# Tuning an antibody against a RusA family endodeoxyribonuclease

The target is a RusA family crossover junction endodeoxyribonuclease, or possibly one domain of it: MEIETIYGQVIAKANNYQAVPGKDGQKRIIKNDRIREYEKSFCLQCKKYRGRRISGRFKLFIRVWHGSIRFDLDNALKTILDCLQMVEAITNDSLCFEIHAEKRIDQRNPRVEFGLEEINEQKNIFSQNKAI

The starting binder is an antibody Fv: VH: EVKLHQSGAELVNPGASVKISCKAPGYDLKSTFMEWVKQRPGHGLEWIGEIFQKVDLSNYNEKFKDKATFTADTSSNTAYMQLSSLTSDDSAVYYCAKGNPYYWGQGTTVTVSS VL: DIELTQSPSSMYASLGERVTITCKASQDVEILLNWFQQKPGKSPKTLIYHAERRKDGVPSRFSGSGSGQDYSLIISSLEFEDMGIYYCLQNQKNPYTFGGGTKLELK

A model of the two together, with the target as the first chain:
């Protein structure tokens, strides 16, 4: 299982929507520039898994190094899964069946370290031949 | 399978510019990386660069940064590469491609007439 | 720039033979090594990506292997439609670079 490191503070997706005035005077909901900057940085840095096209069920193994204890692990996971879909590491984040995640603190070097493991759907039921 | 459709062959004068288009009907080109590749007879394949418009990301091979410019039109779902200040060395087949590349366009032949 | 050296530059092979084409990188490309086939007058077609992953629809006689600097494309039993030029590409480091190609001809 390859391990990839993406440097930068993961930005919580849920906390980066804001209401702005539209051309017609109605409120519009947009993503904050900070999450867009994180997404761009993720896309620039992601190489090992970019275009891997994992299309079956998979496990995510991840360590999130936050710059502060105040940043939540669960919000970071949503951002990372979205980014993995953007770079075509995975085809659909709904196929993430297991997450093994840790939160750590590194104020000087916030980052994520992750790997993906495919869940082999080849049915061993029909290829299950006991030698004994 | 995604099919990438490129604009037709171009015959152009030295010093001019040309703009090559790349479309993928039924597929959102702005939400993924698009690669551009040059092929000259006897010179093999050269990566020109890539664009990911949704995140405003363009990566150029340094060799081509003053030659090629990538753009995209979200309303028509079309990616473009413009080649400027054309010389005979720019006569080639140019491909758009997607993924690692995983899918390839049919190619666009550019011929510079001197 | 990462240089990719393909071997052989050309070869003749008979139908049914096992064919091996190699691609050596000047530095570690961390399995980000891809293989393409190109026939005369046609665009390249992807065969293998990330060293060993076969593109959907590519015949199972094509396989890839390798790590670090040394990669191989294997055709387990050569067929007539396999004639053409084969290229490797690394996309680990900008600029992404192609190998010089291997021309495969029927003996």

Residues are numbered sequentially along each chain, not by an antibody numbering scheme. All structures and outcomes here come from computation, not from measurement.

The site includes a target helix bearing E39, K40, C43 and L44, a basic loop running from K47 to R53, and a nearby patch around M86 and E88. The heavy chain's CDR-H2 lies against the helix, while heavy-chain E35 and E50 form salt bridges with target R50 and heavy-chain K98 pairs with target E88. The light chain meets the basic loop at K47, K48 and R52.

Each mutant is built on and compared with the reference, the best design so far.

## 1. Heavy-chain F52I

The F52I mutant, set against the reference, is a weaker predicted binder. In CDR-H2, the phenylalanine rests on target C43 and M86. Isoleucine keeps C43 but trades M86 for L44, and the antibody shifts, breaking the salt bridge from heavy-chain E35 to target R50. A shorter, branched side chain probably cannot fill the space as the flat ring does.

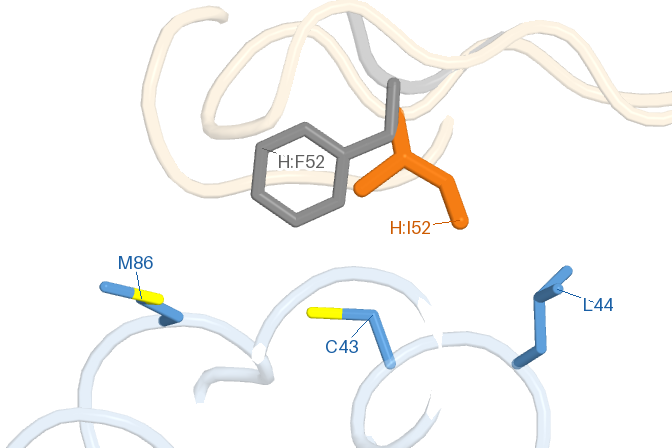
Heavy-chain F52I beside target C43, L44 and M86, with the old side chain in gray, the new one in orange and target residues in blue. Only one of the repeated predictions is pictured each time, with dashes for its possible hydrogen bonds; the discussion ignores those that don't recur across predictions.

## 2. Heavy-chain F33A

In silico, the F33A mutant's affinity is on par with the reference. This CDR-H1 ring lies against target C43 and R50, whereas alanine only grazes R50. The pose moves, heavy-chain F52 leaves target M86 for R50, and heavy-chain S31 hydrogen-bonds to target E88. These adjustments may make up for the missing ring. The reference stays.

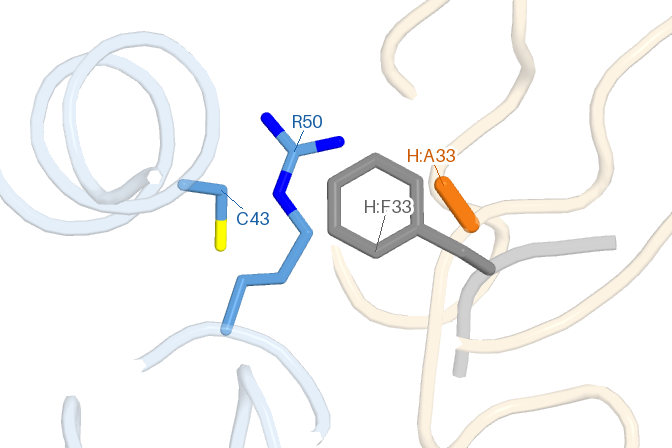
Heavy-chain F33A with target C43 and R50.

## 3. Heavy-chain S31G

Given S31G, the model expects essentially unaltered binding. Serine and glycine alike only skim target M86 from CDR-H1, so there seems little to lose here. Heavy-chain V55 slips off target E39 at no evident cost, and the change is not kept.

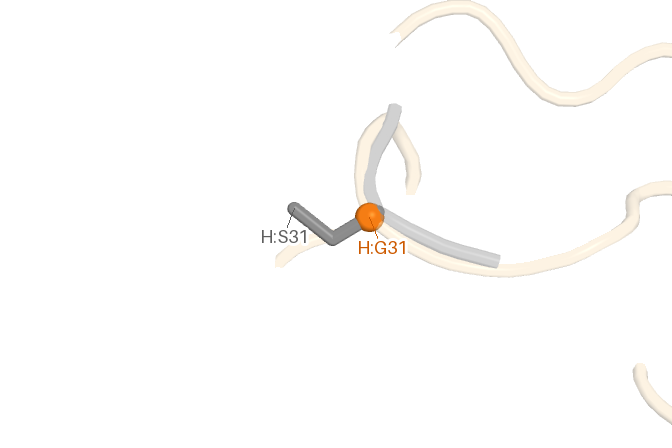
Heavy-chain S31G, with no target residue near enough to draw.

## 4. Heavy-chain L57K

The L57K mutant is predicted to bind the target much worse. Leucine in CDR-H2 covers target C43 and L44, but lysine holds only L44. The pose shifts, and heavy-chain F52 loses target M86. A charged side chain is likely a poor match for this hydrophobic patch, especially with target K40 nearby.

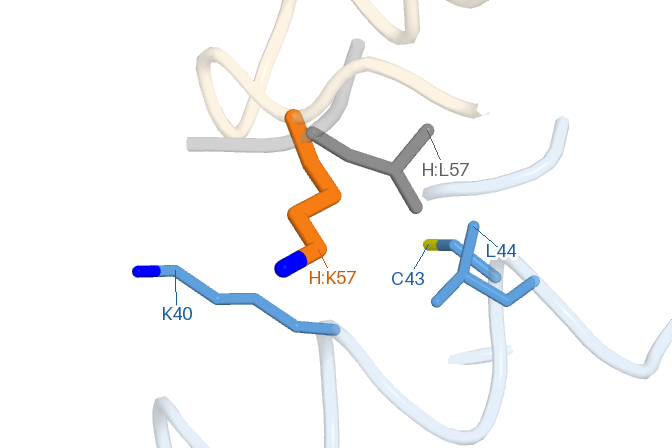
Heavy-chain L57K with target K40, C43 and L44.

## 5. Heavy-chain T32G and K54Y

T32G and K54Y together leave the antibody a stronger binder in the model. In CDR-H1, threonine leans on target E88, while the glycine replacing it makes a backbone-to-backbone hydrogen bond with target M86. In CDR-H2, the lysine has no lasting contact, but tyrosine settles on M86 and hydrogen-bonds through its backbone to target R36. Heavy-chain S31 also closes on M86, and heavy-chain D56 gains a salt bridge with target K40.

Glycine may let the backbone approach more closely, while an aromatic ring suits a methionine surface. Neither change is tested alone, so they share the credit. This mutant becomes the reference.

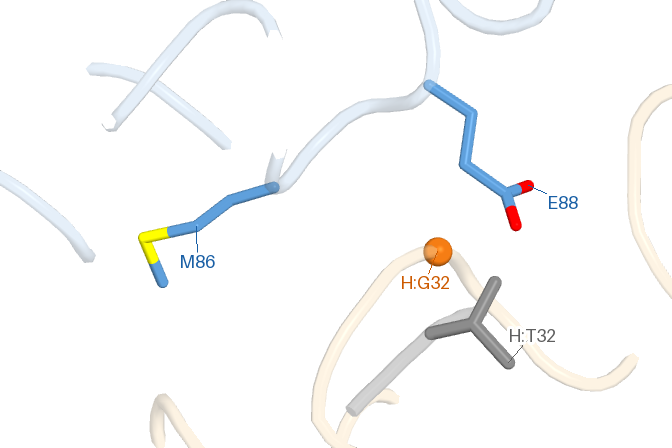
Heavy-chain T32G with target M86 and E88.

## 6. Heavy-chain S31R and F52W

With S31R and F52W, the antibody's predicted grip loosens. Arginine gives up the serine's contact with target M86, reaching instead to Q85 and the backbone of T91. Tryptophan keeps target C43 and swaps M86 for R50 and V87. Meanwhile, heavy-chain E35 loses its salt bridge with target R50. The larger side chains find new partners but seem to disturb existing ones, and the reference stands.

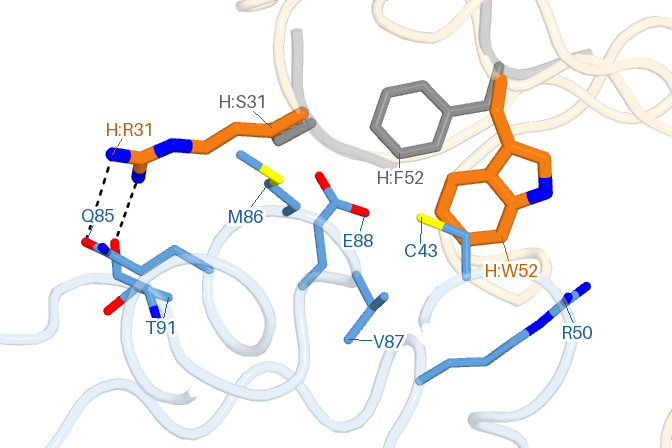
Heavy-chain S31R and F52W with target residues including C43, R50, Q85, M86, V87 and T91.

## 7. Heavy-chain S31D and L57M

Set against the reference, the S31D and L57M mutant is computed to be a weaker binder. Aspartate only brushes target M86 and E88, where serine sits firmly on M86. Methionine retains the leucine's contacts with target C43 and L44, but neighboring heavy-chain D56 loses both its bonds to target K40. Placing an acid near E88 could be the trouble, as could the more flexible methionine.

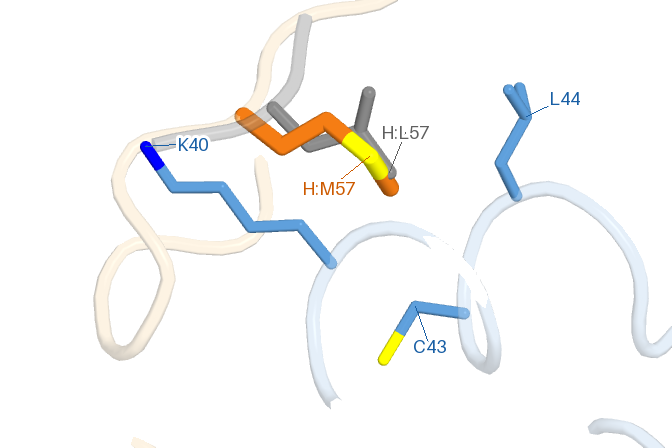
Heavy-chain L57M with target K40, C43 and L44.

## 8. Heavy-chain F52W

In silico, affinity with F52W alone falls far below that of the reference. Locally the tryptophan looks comfortable, keeping target C43 and M86 and adding V87. However, target R50 loses its salt bridges with heavy-chain E35 and E50, along with its contact with heavy-chain F33. The bulkier ring plausibly upsets the arginine's seat. Since isoleucine also does poorly, this position appears to need the size and shape of phenylalanine.

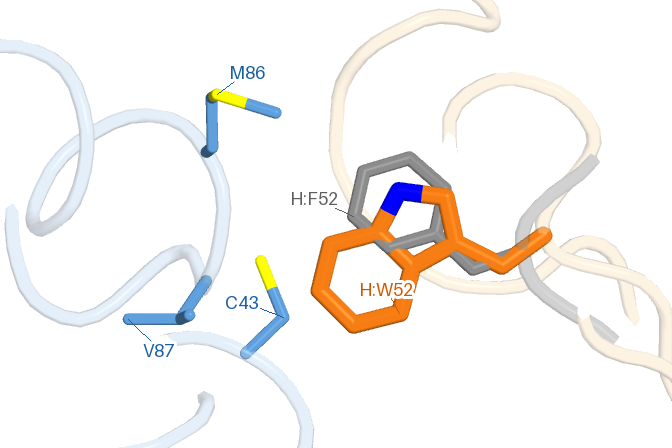
Heavy-chain F52W with target C43, M86 and V87.

## 9. Heavy-chain D56E and light-chain Y49F

Given heavy-chain D56E and light-chain Y49F, the model expects greatly diminished binding. The longer glutamate pairs with target R36, abandoning the aspartate's bonds to K40. The light-chain framework tyrosine lies against target R52 and hydrogen-bonds to its backbone, while phenylalanine, lacking the hydroxyl, keeps no stable contact.

The links from heavy-chain G32 to target M86 and from heavy-chain E35 to target R50 also go. Both changes look conservative, and their effects cannot be separated.

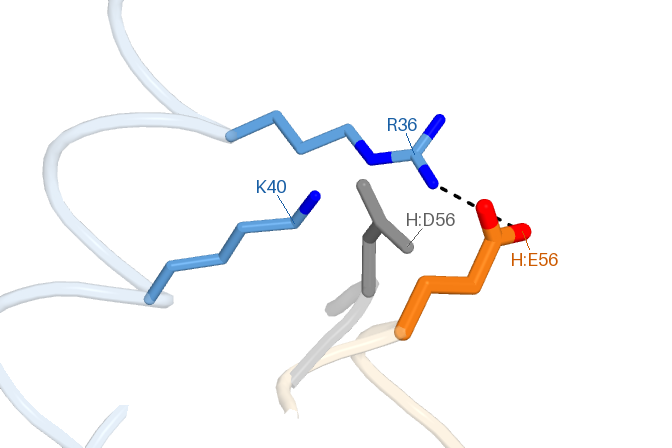
Heavy-chain D56E with target R36 and K40.

## 10. Heavy-chain L57W and Y102E

The L57W and Y102E mutant is predicted to bind far worse. In the reference, the leucine covers target C43 and L44, and the CDR-H3 tyrosine rests on target R53. The mutant cannot be placed reliably on the target, so its contacts offer no explanation. Crowding by tryptophan and loss of the tyrosine ring are only guesses.

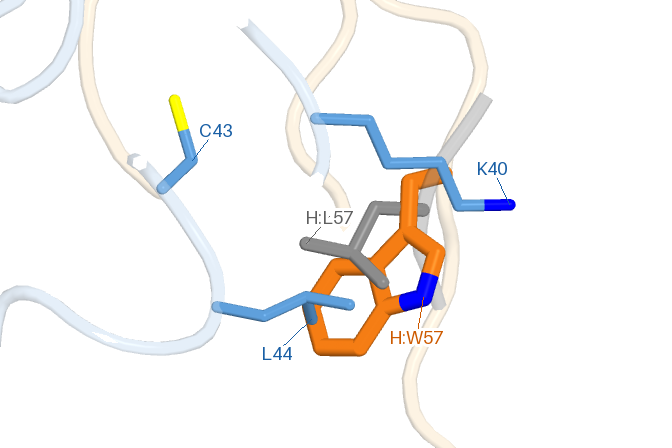
Heavy-chain L57W with target K40, C43 and L44, in an uncertain pose.

## 11. Light-chain E30D and Y96P

E30D and Y96P leave the antibody a much weaker predicted binder. In CDR-L1, aspartate forms a salt bridge with target K48, which glutamate hardly reaches. In CDR-L3, proline removes the tyrosine's hydrogen bond to target R50, and heavy-chain E35 lets go of that arginine too. Damage around R50 may outweigh the new charge pair, though neither change is isolated.

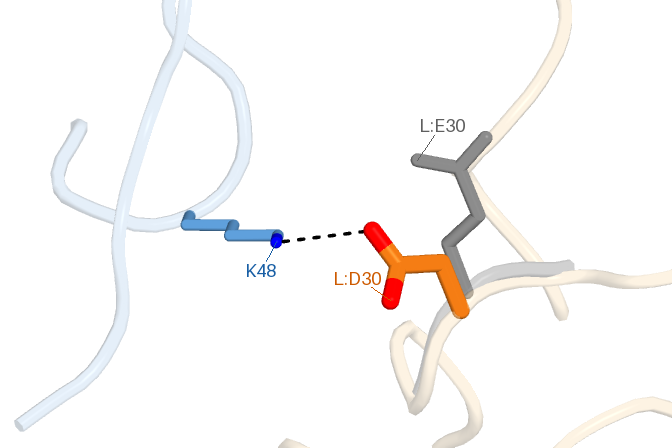
Light-chain E30D with target K48, the old binder overlaid on the new pose.

## 12. Heavy-chain Y103V and light-chain R53I

With heavy-chain Y103V and light-chain R53I, the modelled grip loosens sharply. The CDR-H3 tyrosine only grazes target R53, and valine has no consistent contact. The CDR-L2 arginine lies against target R52, despite their like charges, and forms a salt bridge with target E118. Isoleucine does neither.

Any relief from repulsion apparently fails to cover the losses, which again include the bridge from heavy-chain E35 to target R50.

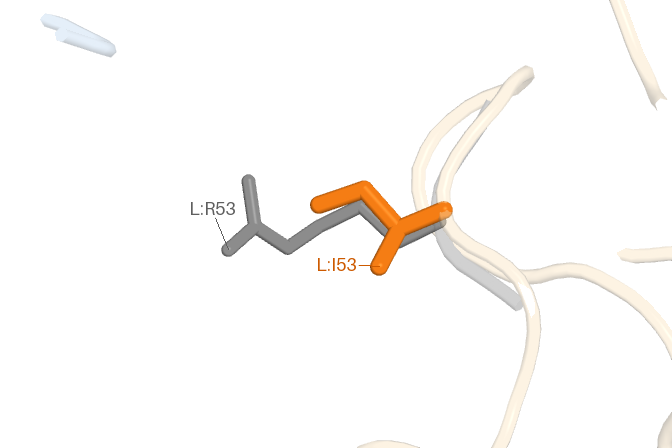
Light-chain R53I, the old binder overlaid on the new pose, with no target residue near enough to draw.

## 13. Heavy-chain V55P

The V55P mutant, set against the reference, is a stronger predicted binder. Valine in CDR-H2 touches target K40 and C43, and proline extends this to E39. Its ring may hold the loop in a shape that fits the helix.

Heavy-chain F52 moves from target M86 to R50, and heavy-chain Y27 and F33 gain contacts with target R53 and G51, respectively. The backbone hydrogen bonds from heavy-chain Y54 and D56 disappear, so they seem dispensable. This mutant becomes the reference.

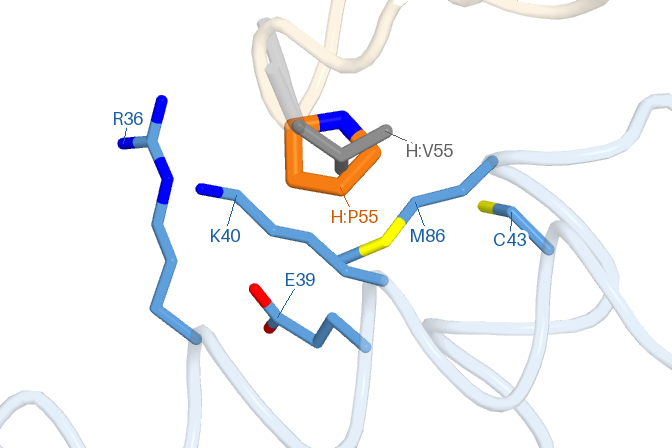
Heavy-chain V55P with target R36, E39, K40, C43 and M86.

## 14. Heavy-chain G99L

In silico, the G99L mutant's affinity drops steeply relative to the reference. The CDR-H3 glycine just skims target G51, while leucine ends up grazing target D33 in a shifted pose. Heavy-chain G32 loses its hydrogen bond to target M86, and heavy-chain E35 its salt bridge to target R50. There may be no room for a side chain here, or the loop may need glycine's flexibility. The change is dropped.

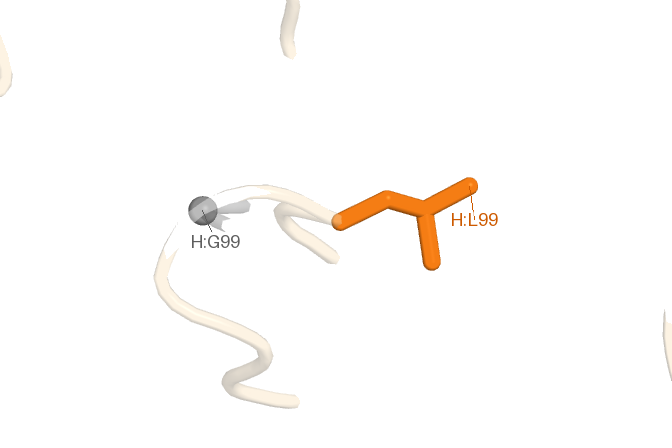
Heavy-chain G99L, the old binder overlaid on the new pose, with no target residue near enough to draw.

## The final design

The best design is mutant 13, carrying heavy-chain T32G, K54Y and V55P: VH: EVKLHQSGAELVNPGASVKISCKAPGYDLKSGFMEWVKQRPGHGLEWIGEIFQYPDLSNYNEKFKDKATFTADTSSNTAYMQLSSLTSDDSAVYYCAKGNPYYWGQGTTVTVSS VL: DIELTQSPSSMYASLGERVTITCKASQDVEILLNWFQQKPGKSPKTLIYHAERRKDGVPSRFSGSGSGQDYSLIISSLEFEDMGIYYCLQNQKNPYTFGGGTKLELK

It is predicted to bind far better than the starting antibody, with a confidently modelled interface.

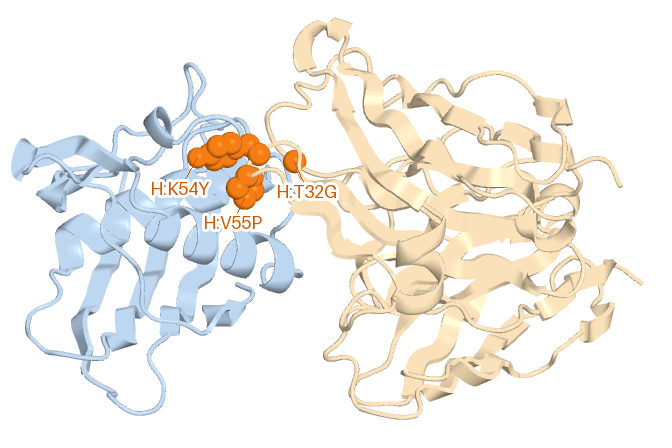
The final complex, with the target in pale blue, the binder in pale orange and the side chains that differ from the start as orange spheres.

## What this target wants

The predictions favor a binder that holds target R50 between acidic heavy-chain E35 and E50, supported by the hydrogen bond from light-chain Y96. Every mutant seen to lose the E35 bridge is predicted to bind worse. Nearby, the favored design pairs basic heavy-chain K98 with target E88 and meets the basic loop with heavy-chain N100 and light-chain L32 and H50, though these positions are never varied.

Against the target helix, the model prefers well-fitted hydrophobic side chains: heavy-chain F52, P55 and L57. Around target M86, it favors heavy-chain G32 and aromatic Y54 as a pair. Heavy-chain positions 31 and 33 tolerate glycine and alanine, respectively, in the starting design.

The predictions argue against isoleucine or tryptophan at heavy-chain 52, lysine at 57 and leucine at 99. They also suggest caution in replacing light-chain Y49, R53 or Y96, although those are only changed in pairs with other positions. A new local contact seems a poor trade when it unseats target R50.